# A nanobody interface on a Clostridium DUF1659 protein

The binder covered one face of a DUF1659 domain-containing protein from Clostridium, comprising a helix, the neighbouring strands and their adjoining loops. The binder was a 121-residue nanobody, with antigen-binding loops CDR1, CDR2 and CDR3. All structures and effects reported here were computed from a structural model and remain untested by experiment.

Target sequence: MAISSIKTSSSVLLTYKDGVNSKGEAIYKNQRFSKIKVVAKDEDVYSIAGAMANLLMNDVTEITREDKSKLIEA

Starting nanobody: QVQLVESGGGLVQAGGSLRLSCAASGYLDSYLVVGWFRQAPGKEREGVAAMYLSSGTTLYADSVKGRFTISRDKGKNTVYLQMDSLKPEDTATYYCAAAKDPESRRDLAQWGQGTQVTVSS

Folding the sequences together gives this model.
């Protein structure tokens, strides 16, 4: 039995530091951007997400690509 | 340096549509990214939509996905934000901006002065 996957959607998550809590621990928040073409290269997604971070002047600590795939039986 | 001027804002009822324009003066293709941002009173500026100029790859904030579309008319040197199915939560001043170098954060592009969008119920 062969199972394959078909990528159906892609998005990017910017994780940024948004202050500290009362215990001195960093608070992290996310801004999610959707409707990325599933064929978009990781390099392009990283570059545009980084430019968005620069324009927002946020302290972005992580850029995550999220892909959703449908599993099908070949 | 590119200068950016936003237009097209106004008062619109919920469910309605507006198209914002960002007219660029200068060579926009020397930039990597152009984007739309918004700021409501008392809130931080947030990203709405962006386009990677070399490939046309686009990004949209979750709050506007399916309702807003960023596009570009290269001949008019203008970037658009088509806003459909508008909600009162979309009320904000909308800005366009462009960035050259996402890795260094040294060359921030000019921001326009903004155009007001007000969505009434």
């Amino acid at each position: 039995m062969a199972i394959s996957s078909i990528k159906t959607s892609s998005s990017v998550l910017l994780t940024y530091k948004d202050g500290v809590n009362s215990k001195g621990e960093a608070i992290y928040k996310n801004q999610r951007f959707s409707k990325i073409k599933v064929v978009a290269k990781d390099e392009d997604v990283y570059s545009i997400a980084g430019a968005m971070a620069n324009l927002l002047m946020n302290d972005v600590t992580e850029i995550t690509r999220e892909d959703k795939s449908k599993l099908i039986e070949a | 340096q590119v200068q950016l001027v936003e237009s097209g804002g106004g008062l619109v009822q919920a469910g309605g549509s507006l198209r914002l324009s960002c007219a660029a003066s200068g060579y926009l293709d020397s930039y990597l990214v152009v984007g739309w941002f918004r700021q409501a009173p008392g809130k931080e500026r947030e990203g709405v939509a962006a386009m990677y100029l070399s490939s046309g790859t686009t990004l949209y904030a979750d709050s506007v996905k399916g309702r807003f579309t960023i596009s570009r008319d290269k001949g008019k040197n203008t970037v658009y934000l088509q806003m459909d199915s508008l909600k009162p939560e979309d009320t904000a001043t909308y800005y366009c901006a462009a960035a050259k170098d996402p890795e260094s954060r040294r060359d921030l592009a000019q921001w326009g002065q903004g155009t007001q969008v007000t969505v009434s119920s």

Residues are numbered sequentially along each chain, without an antibody numbering scheme. Every swap was made in the nanobody, and each mutant was built on and compared with the best design so far. The starting design could not be placed reliably on the target.

## The three CDR loops

The first mutant, L59->D in CDR2 with D101->Y and L108->K in CDR3, was a poorer predicted binder. Like the start, it had no dependable binding mode, so contacts could not explain the difference.

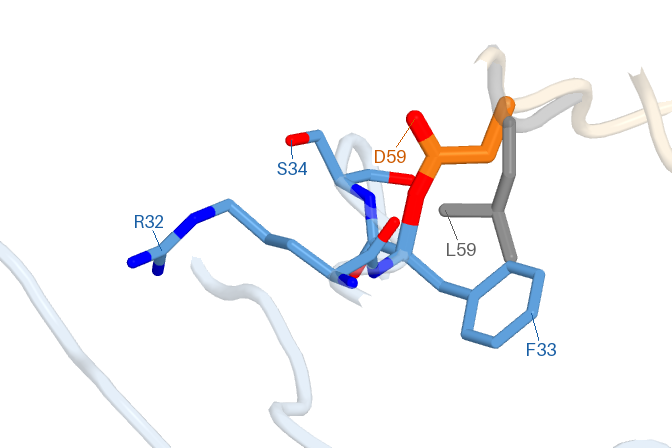
L59->D near target R32, F33 and S34, with the old binder laid onto the new pose, the old side chain gray, the new one orange and target residues blue. Here and below, any dashes link polar atoms that lie close in one sampled model; some don't hold up in repeat predictions, and the text doesn't count them.

V33->L in CDR1, paired with L108->W, was predicted to be neutral. The larger hydrophobic side chains left the placement uncertain, and the starting design was retained.

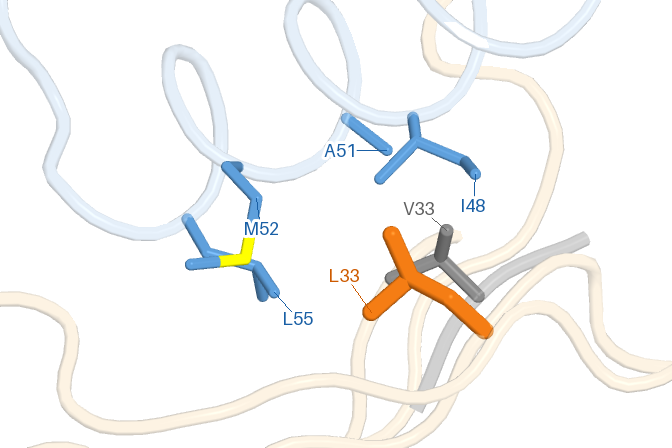
V33->L beside target I48, A51, M52 and L55.

A50->S in CDR2 with L108->N gave a better predicted binder, and both swaps were carried forward. A defined interface emerged, with S50 lying against I48 and M52 of the target helix. N108 made no consistent contact, so any contribution from it was probably indirect. The effects of the two swaps could not be separated.

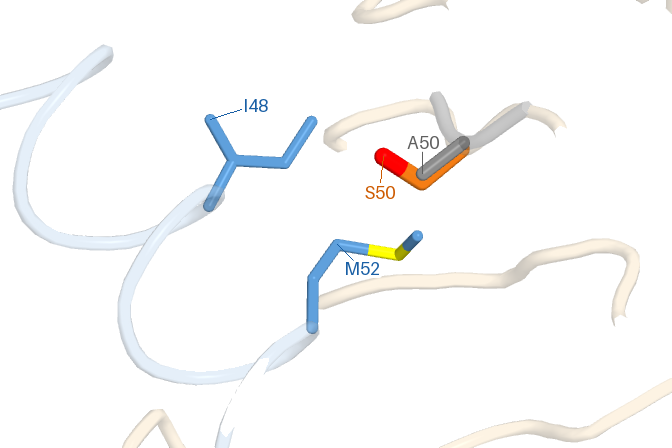
A50->S beside target I48 and M52.

The combination of V33->I, S50->A and D101->S was predicted to be neutral and was not retained. Isoleucine met target I48 and A51 as valine had, alanine kept target M52 but lost I48, and position 101 still only grazed target A51. In the nanobody framework, new packing of R45 on target L56 and K65 on target K35 may have offset a lost hydrogen bond from the G47 backbone to target Q31.

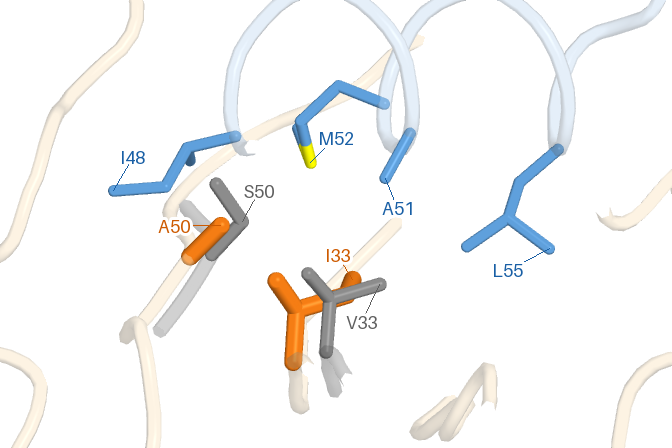
V33->I and S50->A with target I48, A51, M52 and L55.

## CDR3 and CDR2 along the target helix

E103->G with R105->S was predicted to be deleterious, and the binding mode became uncertain. Both original residues had only skimmed the region around target N54. Their replacement may have loosened CDR3 or removed a favourable attraction between R105 and target D59.

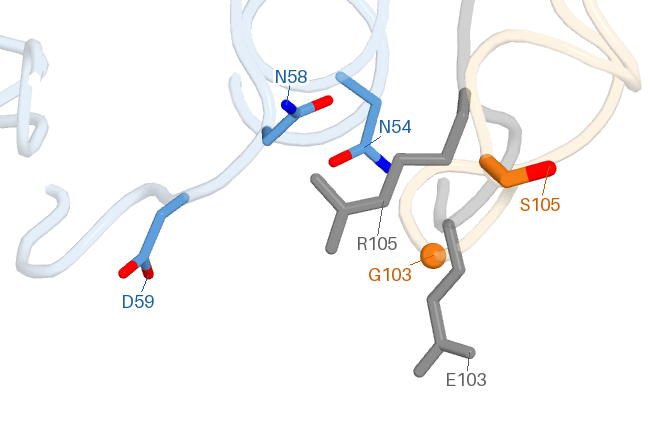
R105->S and E103->G near target N54, N58 and D59.

S55->T with P102->Y also produced a poorer predicted binder that lacked a reliable placement. S55 had sat at the edge of target D44, while P102 had rested on target S47 and hydrogen-bonded through its backbone to target N54. Losing the rigid proline could have disturbed that geometry, although its effect was not isolated.

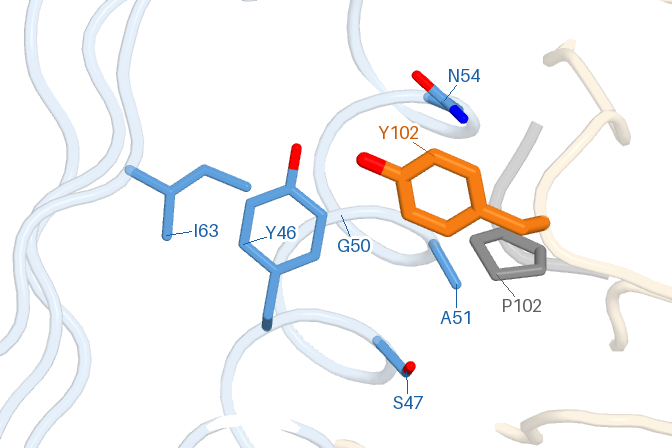
P102->Y near target S47, A51 and N54.

L59->I with S104->G was predicted to be strongly deleterious, leaving no well-defined complex. L59 had occupied a hydrophobic patch formed by target F33, I36, I48 and A49, whereas S104 had just brushed target N54 and L55. Isoleucine branches closer to the backbone and may have fitted the patch badly, or glycine may have made CDR3 too flexible.

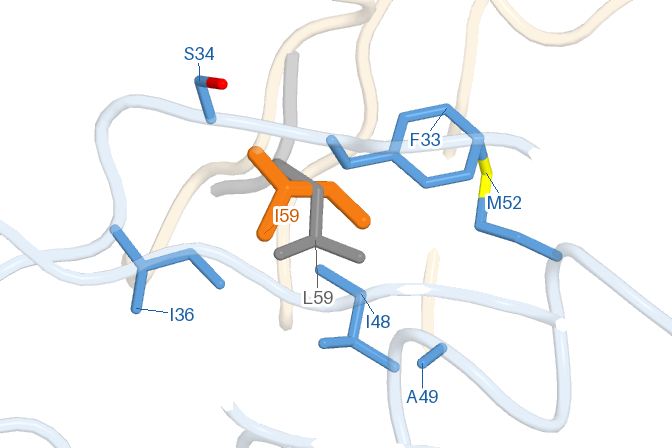
L59->I among target F33, I36, I48 and A49.

## CDR2 between the helix and strands

The mutant carrying S50->R and S104->A was a much poorer predicted binder and could not be positioned with confidence. S104 had been peripheral, but S50 had pressed against target I48 and M52. That nonpolar site probably offered neither room nor a charge partner for arginine.

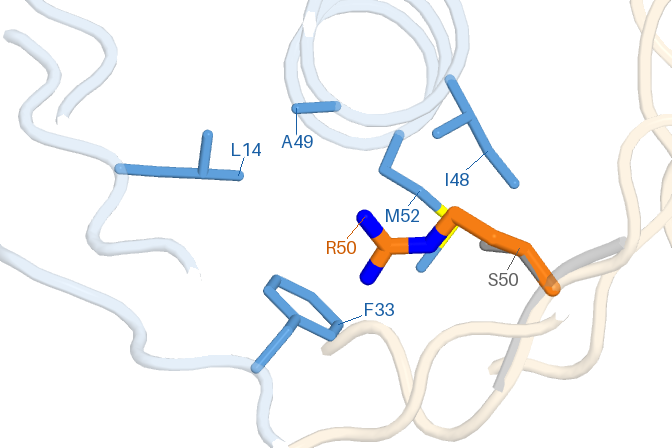
S50->R near target F33, I48 and M52, with the mutant laid onto the earlier design's pose.

Together, S50->W, T57->N and T58->M were predicted to be deleterious, again without a dependable binding mode. The threonines had made only glancing contact, T57 near target D44 and T58 near target K35. Tryptophan suited the nonpolar character of target I48 and M52, so if it caused the decline, its bulk was the likely reason.

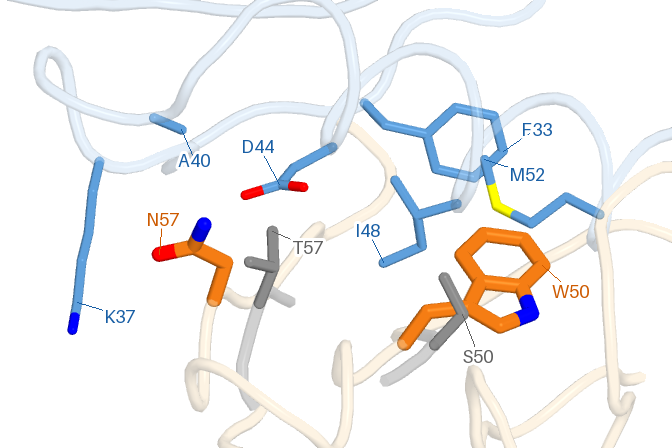
S50->W and T57->N near target D44, I48 and M52.

L59->R, R105->N and R106->E yielded a far poorer predicted binder whose placement was unresolved. The swaps put a charge where L59 had filled the patch around target F33 and removed the arginine near target D59. They also shortened R106, which had lain across target L55 and M57, and reversed its charge. Any of these could have contributed.

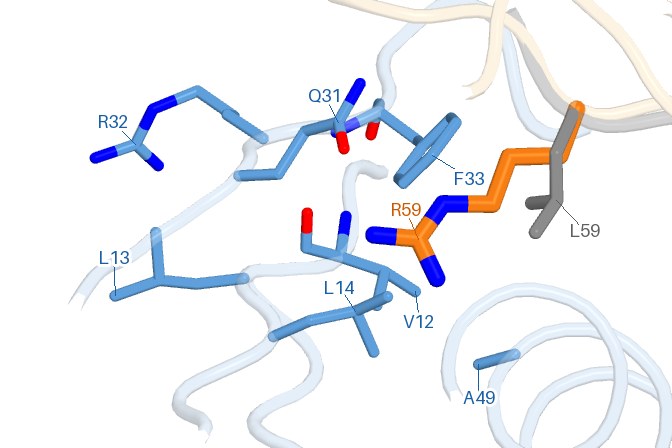
L59->R near target V12, F33 and A49, with the mutant laid onto the earlier design's pose.

## CDR1 and CDR2 on the helix face

V33->I, S50->A, S104->T and A109->G were jointly predicted to be beneficial, and all were carried forward. I33 now reached target M52 as well as I48 and A51, while A50 kept only M52. Nanobody L59 also gained target M52, and the framework contacts with target L56 and K35 reappeared. T104 and G109 remained marginal, near target L55. The first two swaps had been neutral alongside D101->S, suggesting that the state of CDR3 mattered.

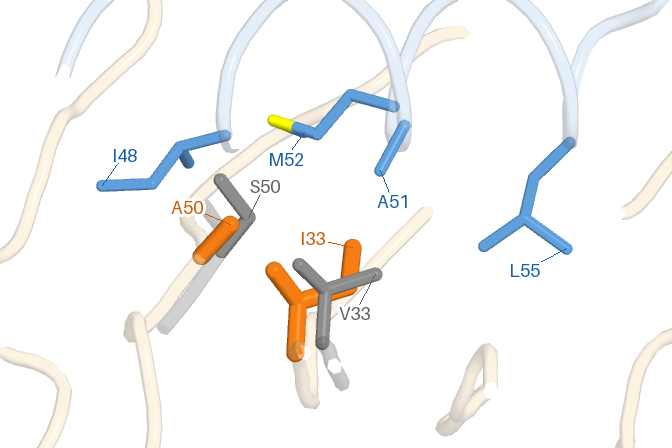
V33->I and S50->A against target I48, A51, M52 and L55.

I33->M, Y52->V, S55->G and R105->F made a much poorer predicted binder with no trustworthy placement. Previously, I33 had packed on the helix, Y52 had covered target D44 and I48, and S55 had skirted D44. R105 had rested on target M57 and formed a salt bridge with target D59, which phenylalanine could not reproduce. No single cause could be assigned.

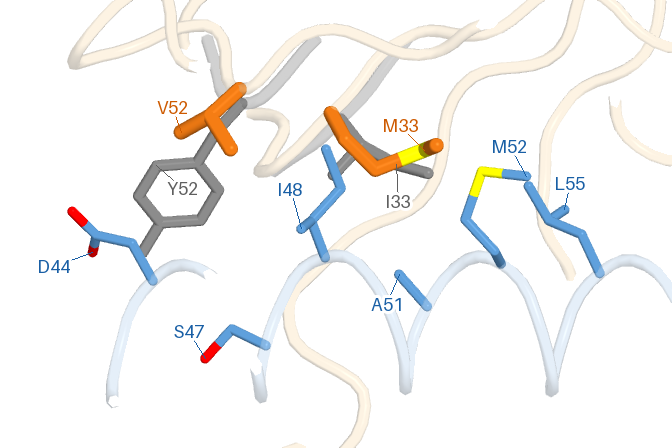
I33->M and Y52->V near target D44, I48, A51 and M52.

L59->V with P102->D was predicted to be deleterious. The shorter valine retained target F33 and I36 but no longer reached I48 or M52, and position 102 lost its backbone hydrogen bond to target N54. Both changes plausibly loosened the hold on the helix.

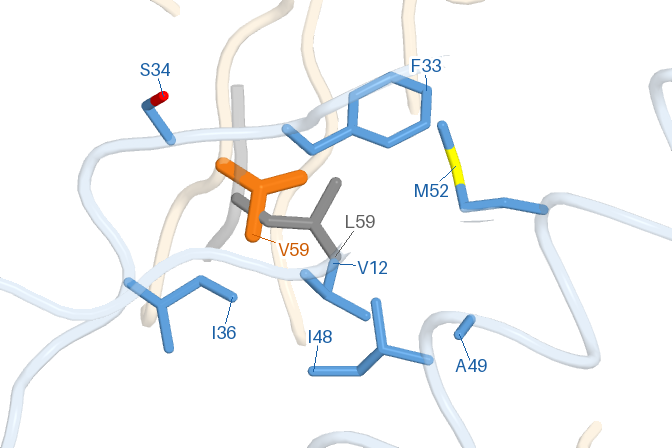
L59->V among target F33, I36, I48 and M52.

## CDR2 around target D44 and F33

The predicted effect of I33->T with Y52->R was neutral, so neither was kept. R52 preserved the tyrosine's packing and added a salt bridge to target D44, which also gained a hydrogen bond from nanobody T57. However, T33 lost target I48 and M52, and nanobody L59 lost M52. The polar gains appeared to balance the reduced hydrophobic packing.

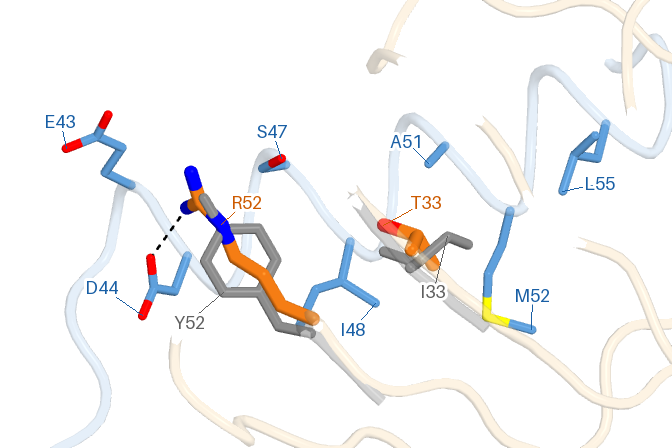
Y52->R and I33->T near target D44, I48, A51 and M52.

With A50->V, Y52->N and L59->M, the mutant was a better predicted binder and became the best design so far. V50 touched target I48 in addition to M52. N52 stayed against target I48 and hydrogen-bonded to target D44, as did nanobody T57. M59 kept target F33, I36 and I48, giving up M52 but reaching V12 on a strand. Small hydrogen-bond donors apparently suited the aspartate and flexible methionine the hydrophobic patch, though no swap was tested alone.

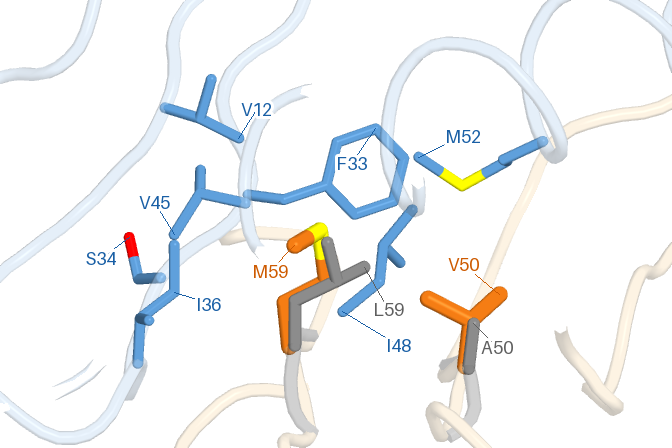
L59->M and A50->V among target V12, F33, I36, I48 and M52.

S55->N, M59->L and T104->H were predicted to be strongly deleterious, although the swapped positions changed little in their contacts. N55 still hydrogen-bonded to target D44, L59 met the same partners as methionine, and position 104 stayed free of lasting contact. The losses lay nearby: nanobody N52 and T57 no longer hydrogen-bonded to target D44, and V50 left target I48. CDR2 may have shifted, perhaps crowded by the larger asparagine.

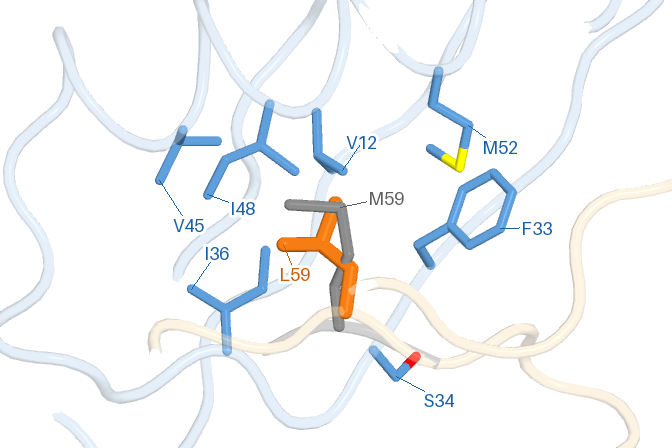
M59->L among target V12, F33, I36 and I48.

Combining I33->V, T57->I, K100->I and R105->L gave a far poorer predicted binder. Isoleucine at 57 packed near target D44 but could not hydrogen-bond to it, and nanobody S55 lost its bond as well. V33 gained target S47 but lost I48 and M52, and position 100 lost a faint contact with target A51. The previously unengaged position 105 gained target A51, L55 and a backbone hydrogen bond to N54, while M59 gained target A49 and M52. These additions apparently could not compensate for the losses.

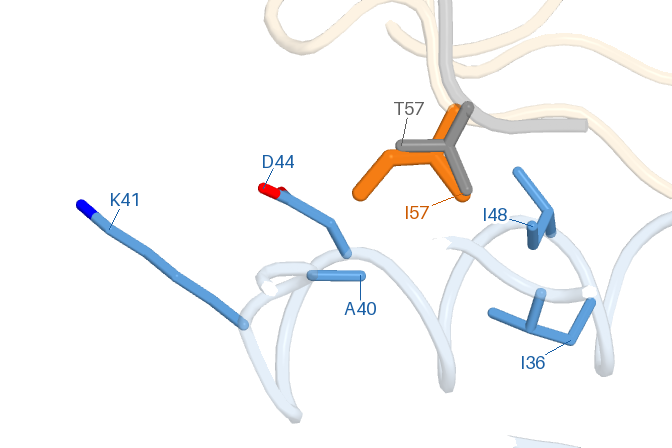
T57->I beside target A40, D44 and I48.

## CDR3 and position 50 beside the helix

A98->L with T104->S was predicted to be neutral and was set aside. Leucine, like alanine, only grazed target L55, and neither residue at 104 engaged the target consistently. Nanobody A99 gained contact with target A51 without evident benefit.

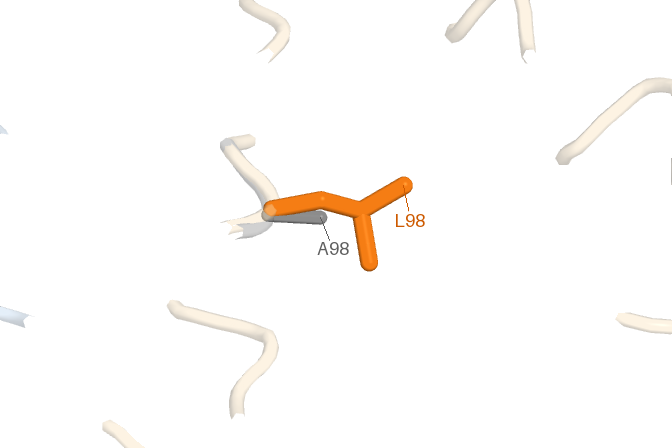
A98->L, with no target residue close enough to be drawn.

V50->A with D101->P was predicted to be beneficial, and both swaps were kept. A50 retained target M52 but lost I48, while nanobody M59 gained target V45. Nanobody D62 lost a backbone hydrogen bond with target R32, and P102 lost target A51. Position 101 had no stable contact before or after, so the contacts did not explain the improvement well. Proline may have stiffened CDR3 in a suitable shape.

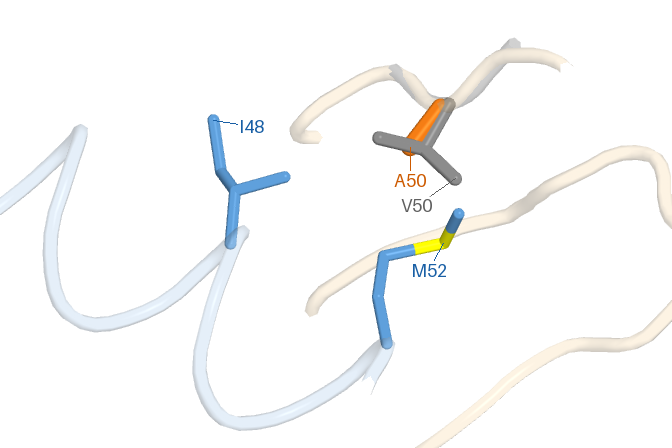
V50->A beside target I48 and M52.

## What the target wants from a binder

That last mutant was the best overall, a far better predicted binder than the start, with a confidently modelled interface. Its net swaps were V33->I, Y52->N, L59->M, D101->P, S104->T, L108->N and A109->G.

Final nanobody: QVQLVESGGGLVQAGGSLRLSCAASGYLDSYLIVGWFRQAPGKEREGVAAMNLSSGTTMYADSVKGRFTISRDKGKNTVYLQMDSLKPEDTATYYCAAAKPPETRRDNGQWGQGTQVTVSS

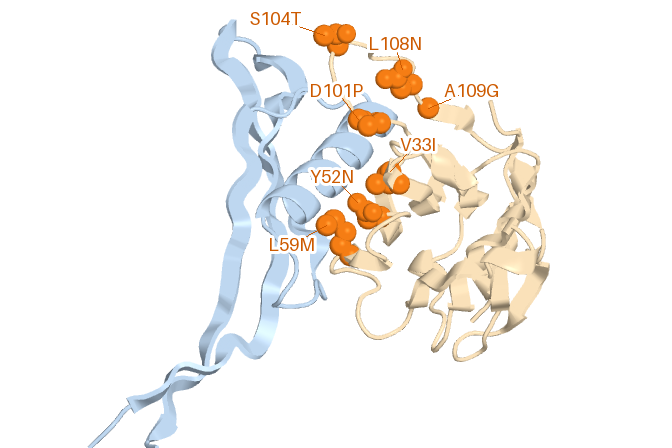
The final complex, with the target pale blue, the binder pale orange and side chains that differ from the start as orange spheres.

The predictions favoured hydrophobic cover along the target helix. Isoleucine at nanobody position 33 spanned target I48, A51 and M52, with a small residue at 50 beside M52. Methionine at 59 bridged the helix and strands, contacting target V12, F33, I36, V45 and I48. Target D44 was best served by compact hydrogen-bond donors, namely nanobody N52, S55 and T57.

The framework and the base of CDR3 completed the modelled interface. Nanobody F37, R45, A97, A99 and W111 covered the end of the helix around target L55 and L56. Nanobody Y60 paired its backbone with target S34, and D62 formed a salt bridge with target R32. One possible repulsion remained, between nanobody E44 and target D18.

Because swaps were always combined, the cautions are inferences. The predictions disfavoured mutants with bulky residues at 50, charged or beta-branched residues at 59, a replacement for P102, or fewer hydrogen bonds to target D44. They favoured proline at 101 beside P102, suggesting that the shape of CDR3 mattered even where it did not touch the target.